The target is a bacterial ABM domain-containing protein: MTITKRVTFIAKEGDEAKMKELLTAMVIPSKAEDGCILYDIYQYENNPRKFMAVETWRDEVALDGHKASAHYAVYKSSYEPFCDSKYSDELEILG

The starting binder is a nanobody, numbered sequentially along its chain: QVQLQESGGGLVQPGGSLRLSCAASGTTISLPMMGWYRQAPGKERELVASIISPSLTKYAESVEGRFTISRDNVKNTLYLQMNSLKPEDTAMYYCRDFNSGSWGQGTQVTVSS

All structures and effects described here are computational predictions, assessed at the binding interface rather than measured.

Problem: What happens with glycine in place of the binder's Ser53, in CDR2?

Solution: Predicted affinity is about the same. Serine packs against and hydrogen-bonds to the target's Glu21, whereas glycine only grazes the target's Ala25. New contacts elsewhere, including a backbone hydrogen bond from binder Leu56 to Glu21, may compensate. The starting design remains the parent sequence.

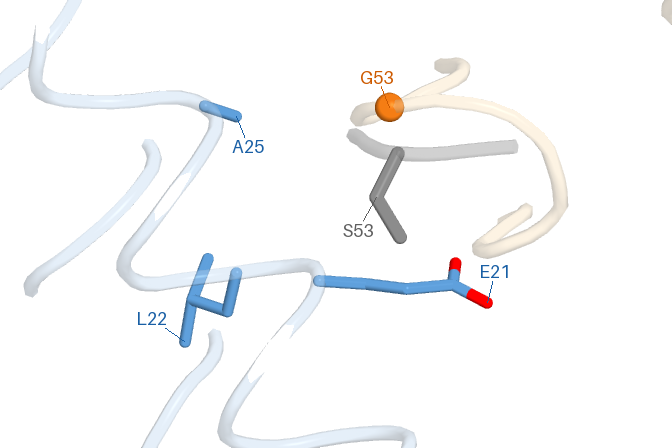
Glycine in place of Ser53 near Glu21, Leu22 and Ala25, with the old side chain gray, the new residue orange and target residues blue. Dashes in these pictures mark polar contacts in a single prediction; some don't hold up in repeat predictions, and the text doesn't count them.

Problem: How does a design fare with alanine in place of Leu31 (CDR1), tyrosine in place of Pro54 (CDR2) and tryptophan in place of Phe98 (CDR3)?

Solution: Predicted affinity is lower, and no reliable pose emerges. Leu31 and Pro54 make little or no contact, but Phe98 packs on the target's Ala70 and Val74 and hydrogen-bonds through its backbone to His71. Tryptophan may be too bulky there, though the three effects cannot be separated. None is kept.

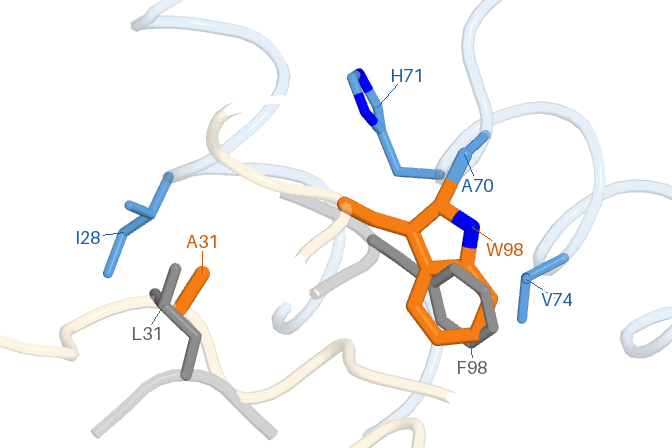
Tryptophan in place of Phe98 and alanine in place of Leu31, with target Ile28, Ala70, His71 and Val74.

Problem: What follows from leucine in place of Lys58 (CDR2), with asparagine in place of Arg96 and tyrosine in place of Phe98 (both CDR3)?

Solution: Predicted affinity is higher, and this becomes the parent sequence. Position 58 trades a hydrogen bond to the target's Ser77 backbone for packing on Ser78, while position 96 still only brushes Ala70. Tyr98 keeps the aromatic packing on Ala70 and Val74 without the hydrogen bonds to His71. The pose shifts, bringing the binder's framework residues Tyr37 and Leu47 onto Ala70 and Val74 respectively, while Met33 and Leu56 lose some packing. No single substitution can take the credit.

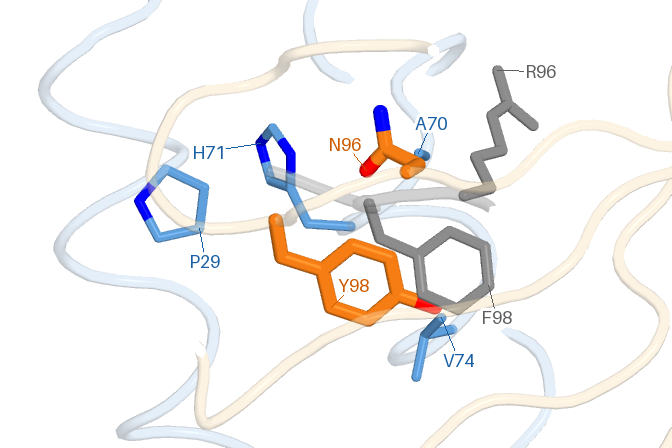
Tyrosine in place of Phe98 and asparagine in place of Arg96, with target Pro29, Ala70, His71 and Val74.

Problem: What about glycine in place of Ser53, phenylalanine in place of Tyr98 and isoleucine in place of Asn99 (CDR3)?

Solution: The design has far lower predicted affinity and no dependable pose. In the parent sequence, these positions bond to the target's Glu21, pack on Ala70 and Val74, and touch Ile28, respectively. Each substitution removes a polar group, but which matters is unclear, and all are dropped.

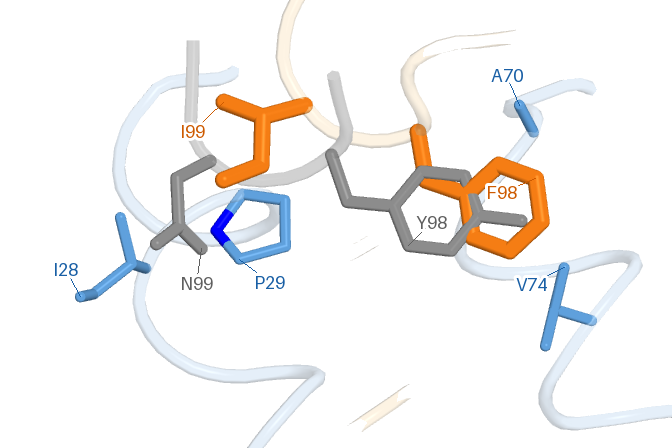
Phenylalanine in place of Tyr98 and isoleucine in place of Asn99, with target Ile28, Pro29, Ala70 and Val74.

Problem: What is the effect of threonine in place of Ser53?

Solution: Predicted affinity is much lower, with the pose left uncertain. Threonine retains a hydroxyl that could bond to the target's Glu21, so its extra methyl group may crowd the site or strain the loop. Serine stays.

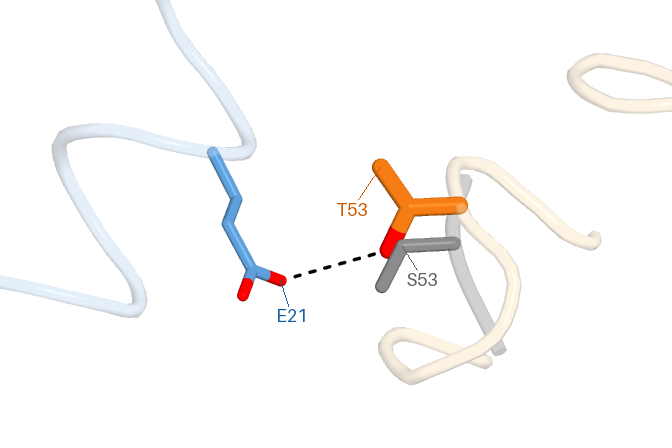
Threonine in place of Ser53, with target Glu21.

Problem: How does CDR2 respond to aspartate in place of Ser53, lysine in place of Ser55 and isoleucine in place of Leu56?

Solution: Far lower predicted affinity results, without a trustworthy pose. Both serines hydrogen-bond to the target's Glu21, the Ser55 backbone bonds to Lys18, and Leu56 packs on Leu22. Aspartate might repel Glu21, but any of the three could be responsible. The parent sequence stands.

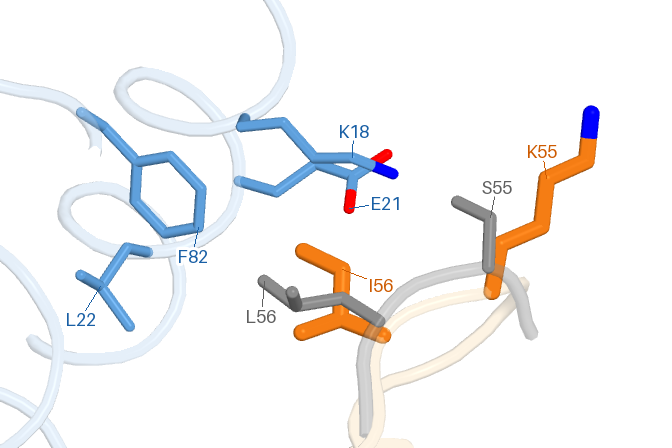
Isoleucine in place of Leu56 and lysine in place of Ser55, overlaid on the earlier pose with target Lys18, Glu21, Leu22 and Phe82.

Problem: What does serine in place of Asn99 do?

Solution: Predicted affinity is lower. Asparagine rests against the target's Ile28, while serine makes no lasting contact, probably because it is too short. Asn99 is retained.

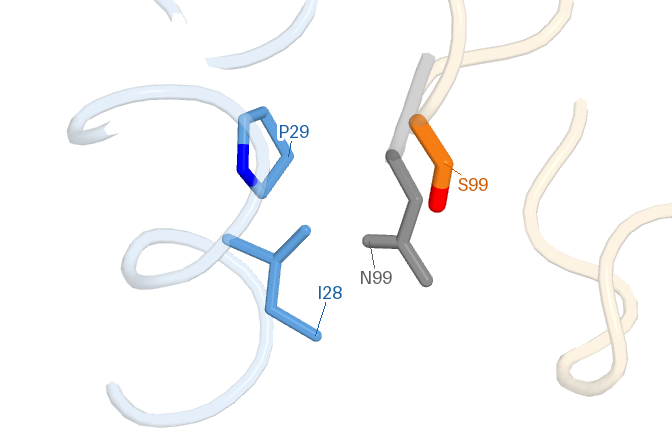
Serine in place of Asn99, with target Ile28 and Pro29.

Problem: What happens with lysine in place of Tyr98?

Solution: This design is much lower in predicted affinity and cannot be placed with confidence. The tyrosine ring covers the target's nonpolar Ala70 and Val74, a surface that a flexible, charged chain would likely suit poorly. Tyrosine stays.

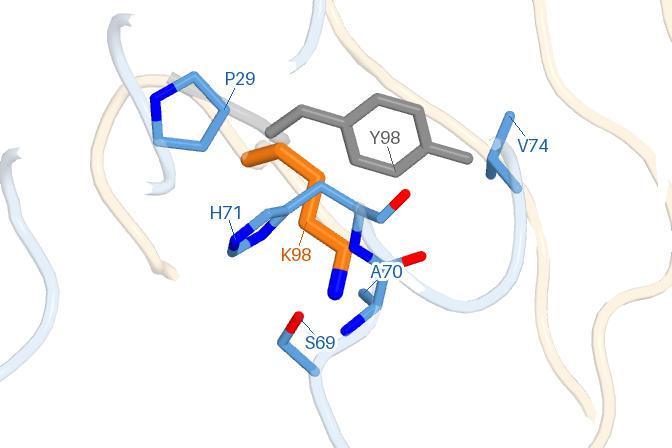
Lysine in place of Tyr98, overlaid on the earlier pose with target Pro29, Ser69, Ala70, His71 and Val74.

Problem: How does asparagine in place of Pro32, in CDR1, affect the design?

Solution: Predicted affinity is higher, so Asn32 joins the parent sequence. Neither residue touches the target consistently here, suggesting an indirect effect, perhaps from freeing the loop of proline's rigidity. Binder Met33 moves from the target's Ala25 to His71 and Val74, Ser50 gains packing on Val74, and Tyr37 leaves Ala70.

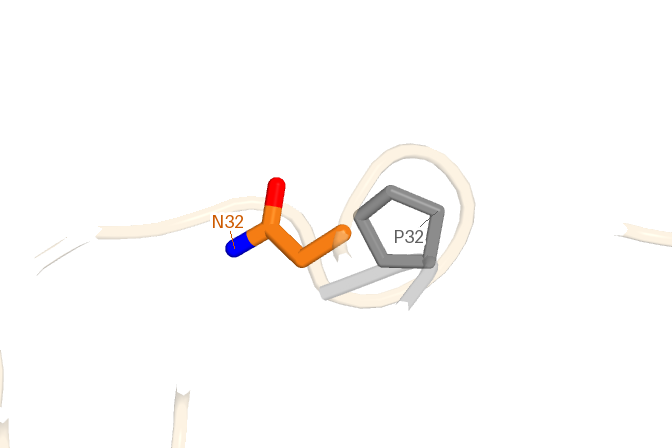
Asparagine in place of Pro32, with no target residue close enough to draw.

Problem: What results from asparagine in place of Ser53?

Solution: Predicted affinity is far lower, and serine is kept. Asparagine packs on and hydrogen-bonds to the target's Glu21 just as serine does, so the contacts do not explain the loss. Taken with threonine and glycine, it suggests that small size matters more than the bond.

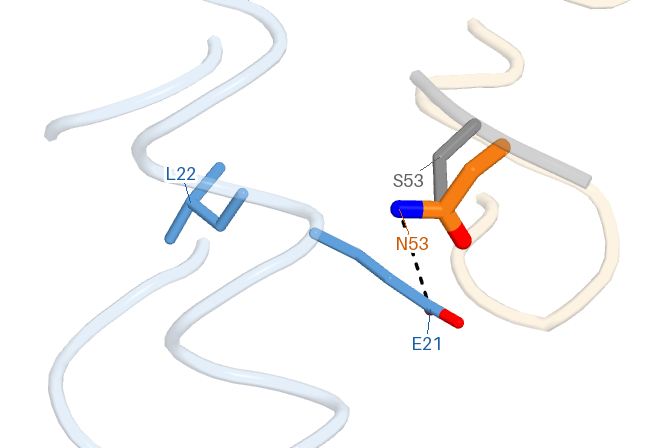
Asparagine in place of Ser53, with target Glu21 and Leu22.

Problem: What about aspartate in place of Ser50, in CDR2?

Solution: The substitution leaves predicted affinity much lower and the pose unresolved. Serine sits against the target's Val74, where a carboxylate would probably lose water without finding a partner. It is not carried forward.

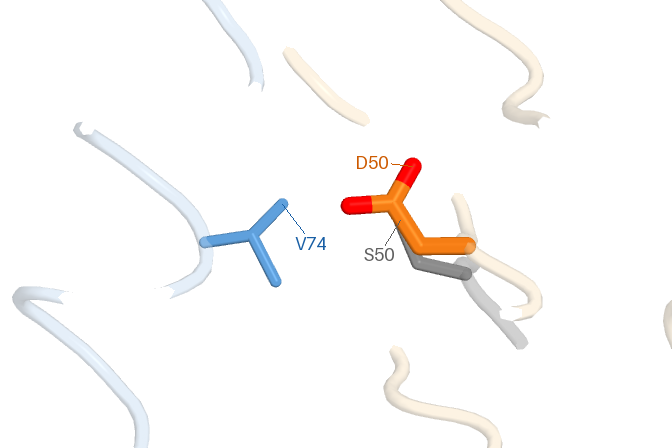
Aspartate in place of Ser50, with target Val74.

Problem: How does methionine in place of Leu56 compare?

Solution: Predicted affinity is essentially unchanged. Leucine packs on the target's Lys18, Glu21, Leu22 and Phe82, and methionine keeps all but Glu21, as befits another hydrophobic chain of similar size. Binder Ser50 loses its contact with Val74, as does Leu58 with Ser77. The parent sequence keeps leucine.

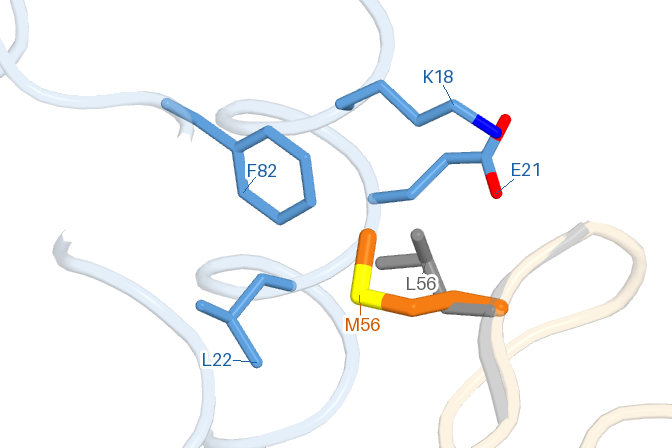
Methionine in place of Leu56, with target Lys18, Glu21, Leu22 and Phe82.

Problem: What follows from phenylalanine in place of Ser53?

Solution: Much lower affinity is predicted. The ring cannot replace serine's hydrogen bond and scarcely meets the target's Glu21. Binder Pro54 now packs on Glu21, but Ser55 loses its backbone bond to it, suggesting that bulk displaces the loop. Ser53 remains.

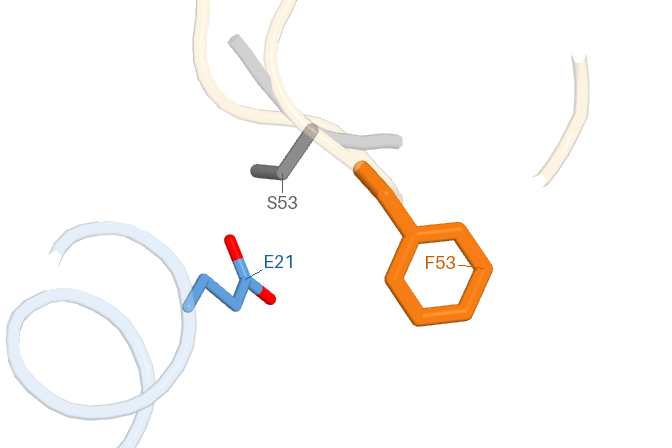
Phenylalanine in place of Ser53, with target Glu21.

Problem: What does glutamate in place of Leu56 do?

Solution: Predicted affinity is far lower, with no credible pose. Leucine's packing on the target's Leu22 and Phe82 would give way to a negative charge beside Glu21, a likely mismatch despite the nearby Lys18. The substitution is discarded.

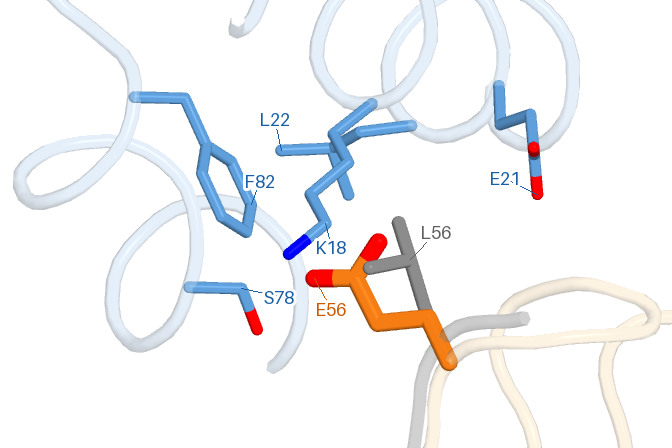
Glutamate in place of Leu56, overlaid on the earlier pose with target Lys18, Glu21, Leu22, Ser78 and Phe82.

Problem: How does a design fare with asparagine in place of Ser53, isoleucine in place of Leu58 and phenylalanine in place of Tyr98?

Solution: Its predicted affinity is much lower, and its placement is uncertain. The original residues engage the target's Glu21 (Ser53), Val74 and Ser77 (Leu58), and Ala70, His71 and Val74 (Tyr98). Asn53 alone causes a large drop, so little can be concluded about the other two. None is adopted.

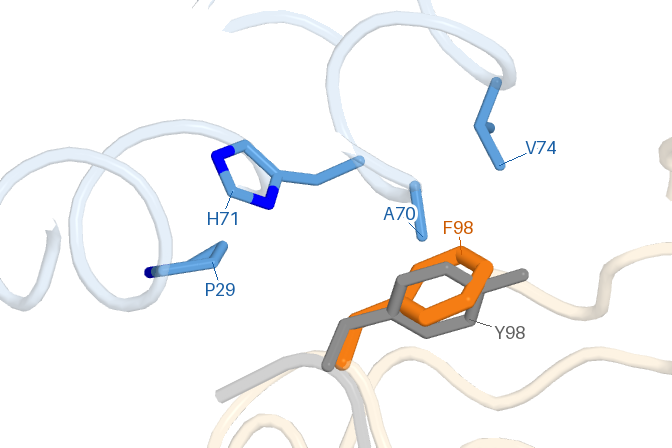
Phenylalanine in place of Tyr98, with target Pro29, Ala70, His71 and Val74.

Problem: What is the effect of lysine in place of Pro54?

Solution: Predicted affinity is higher, and Lys54 enters the parent sequence. Both residues merely skim the target's Glu21, so the contacts offer no explanation. A looser backbone or longer-range attraction to that glutamate could contribute.

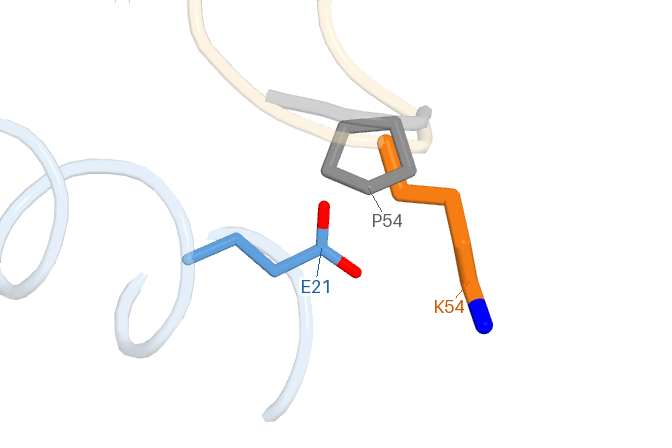
Lysine in place of Pro54, with target Glu21.

Problem: What happens with isoleucine in place of Leu58 on its own?

Solution: The design has lower predicted affinity and is set aside. Leucine reaches the target's Val74 and Ser77, while isoleucine, branched nearer the backbone, reaches only Val74. Binder Ser50 and Leu56 also lose packing on Val74 and Glu21 respectively, suggesting a poorer fit across CDR2.

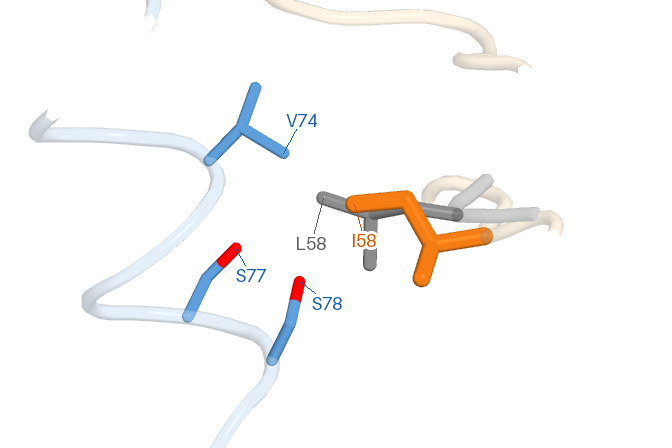
Isoleucine in place of Leu58, with target Val74, Ser77 and Ser78.

Problem: What about lysine in place of Leu58?

Solution: Predicted affinity is higher, and the substitution is kept. Lysine gives up Val74 but packs on the target's Ser77 and hydrogen-bonds to its backbone, a job that plausibly suits a long chain with a donor at its tip. This restores the starting residue, hinting that the earlier three-substitution gain came from position 96 or 98.

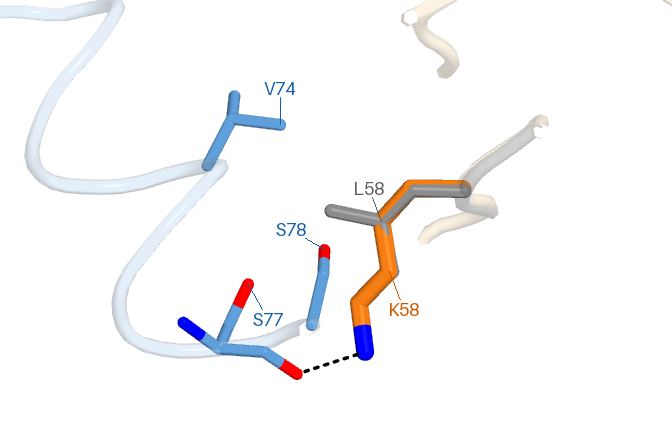
Lysine in place of Leu58, with target Val74, Ser77 and Ser78.

The best design overall carries Asn32, Lys54, Asn96 and Tyr98, and has a confidently modelled interface and far higher predicted affinity than the start: QVQLQESGGGLVQPGGSLRLSCAASGTTISLNMMGWYRQAPGKERELVASIISKSLTKYAESVEGRFTISRDNVKNTLYLQMNSLKPEDTAMYYCNDYNSGSWGQGTQVTVSS

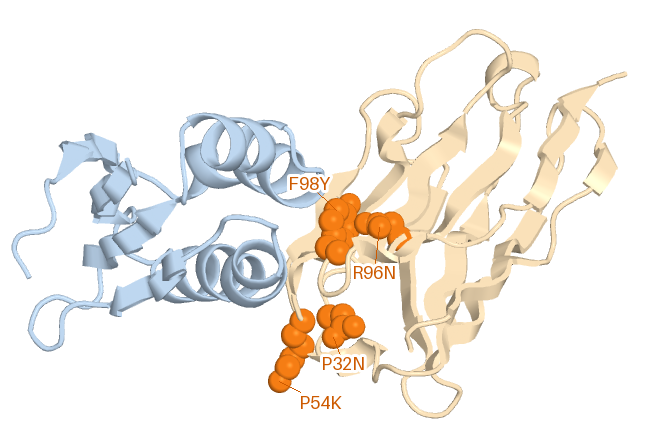
The final complex, with the target pale blue, the binder pale orange and side chains that differ from the start as orange spheres.

On this helical target surface, the predictions favor uncharged packing around Val74 from the binder's Met33, Ser50, Ile52 and an aromatic Tyr98, which also covers Ala70 and His71. They favor a small residue at binder position 53, with Ser53 and Ser55 bonding to the target's Glu21, and leucine or methionine at 56 against Leu22 and Phe82. At the edges, binder Lys58 reaches the target's Ser77 backbone and Asn99 reaches Ile28, while asparagine at 32 and lysine at 54 are preferred to proline despite little direct contact. They disfavor anything larger than serine at 53, acidic side chains at 50 or 56, lysine at 98, isoleucine at 58 and shortening Asn99 to serine.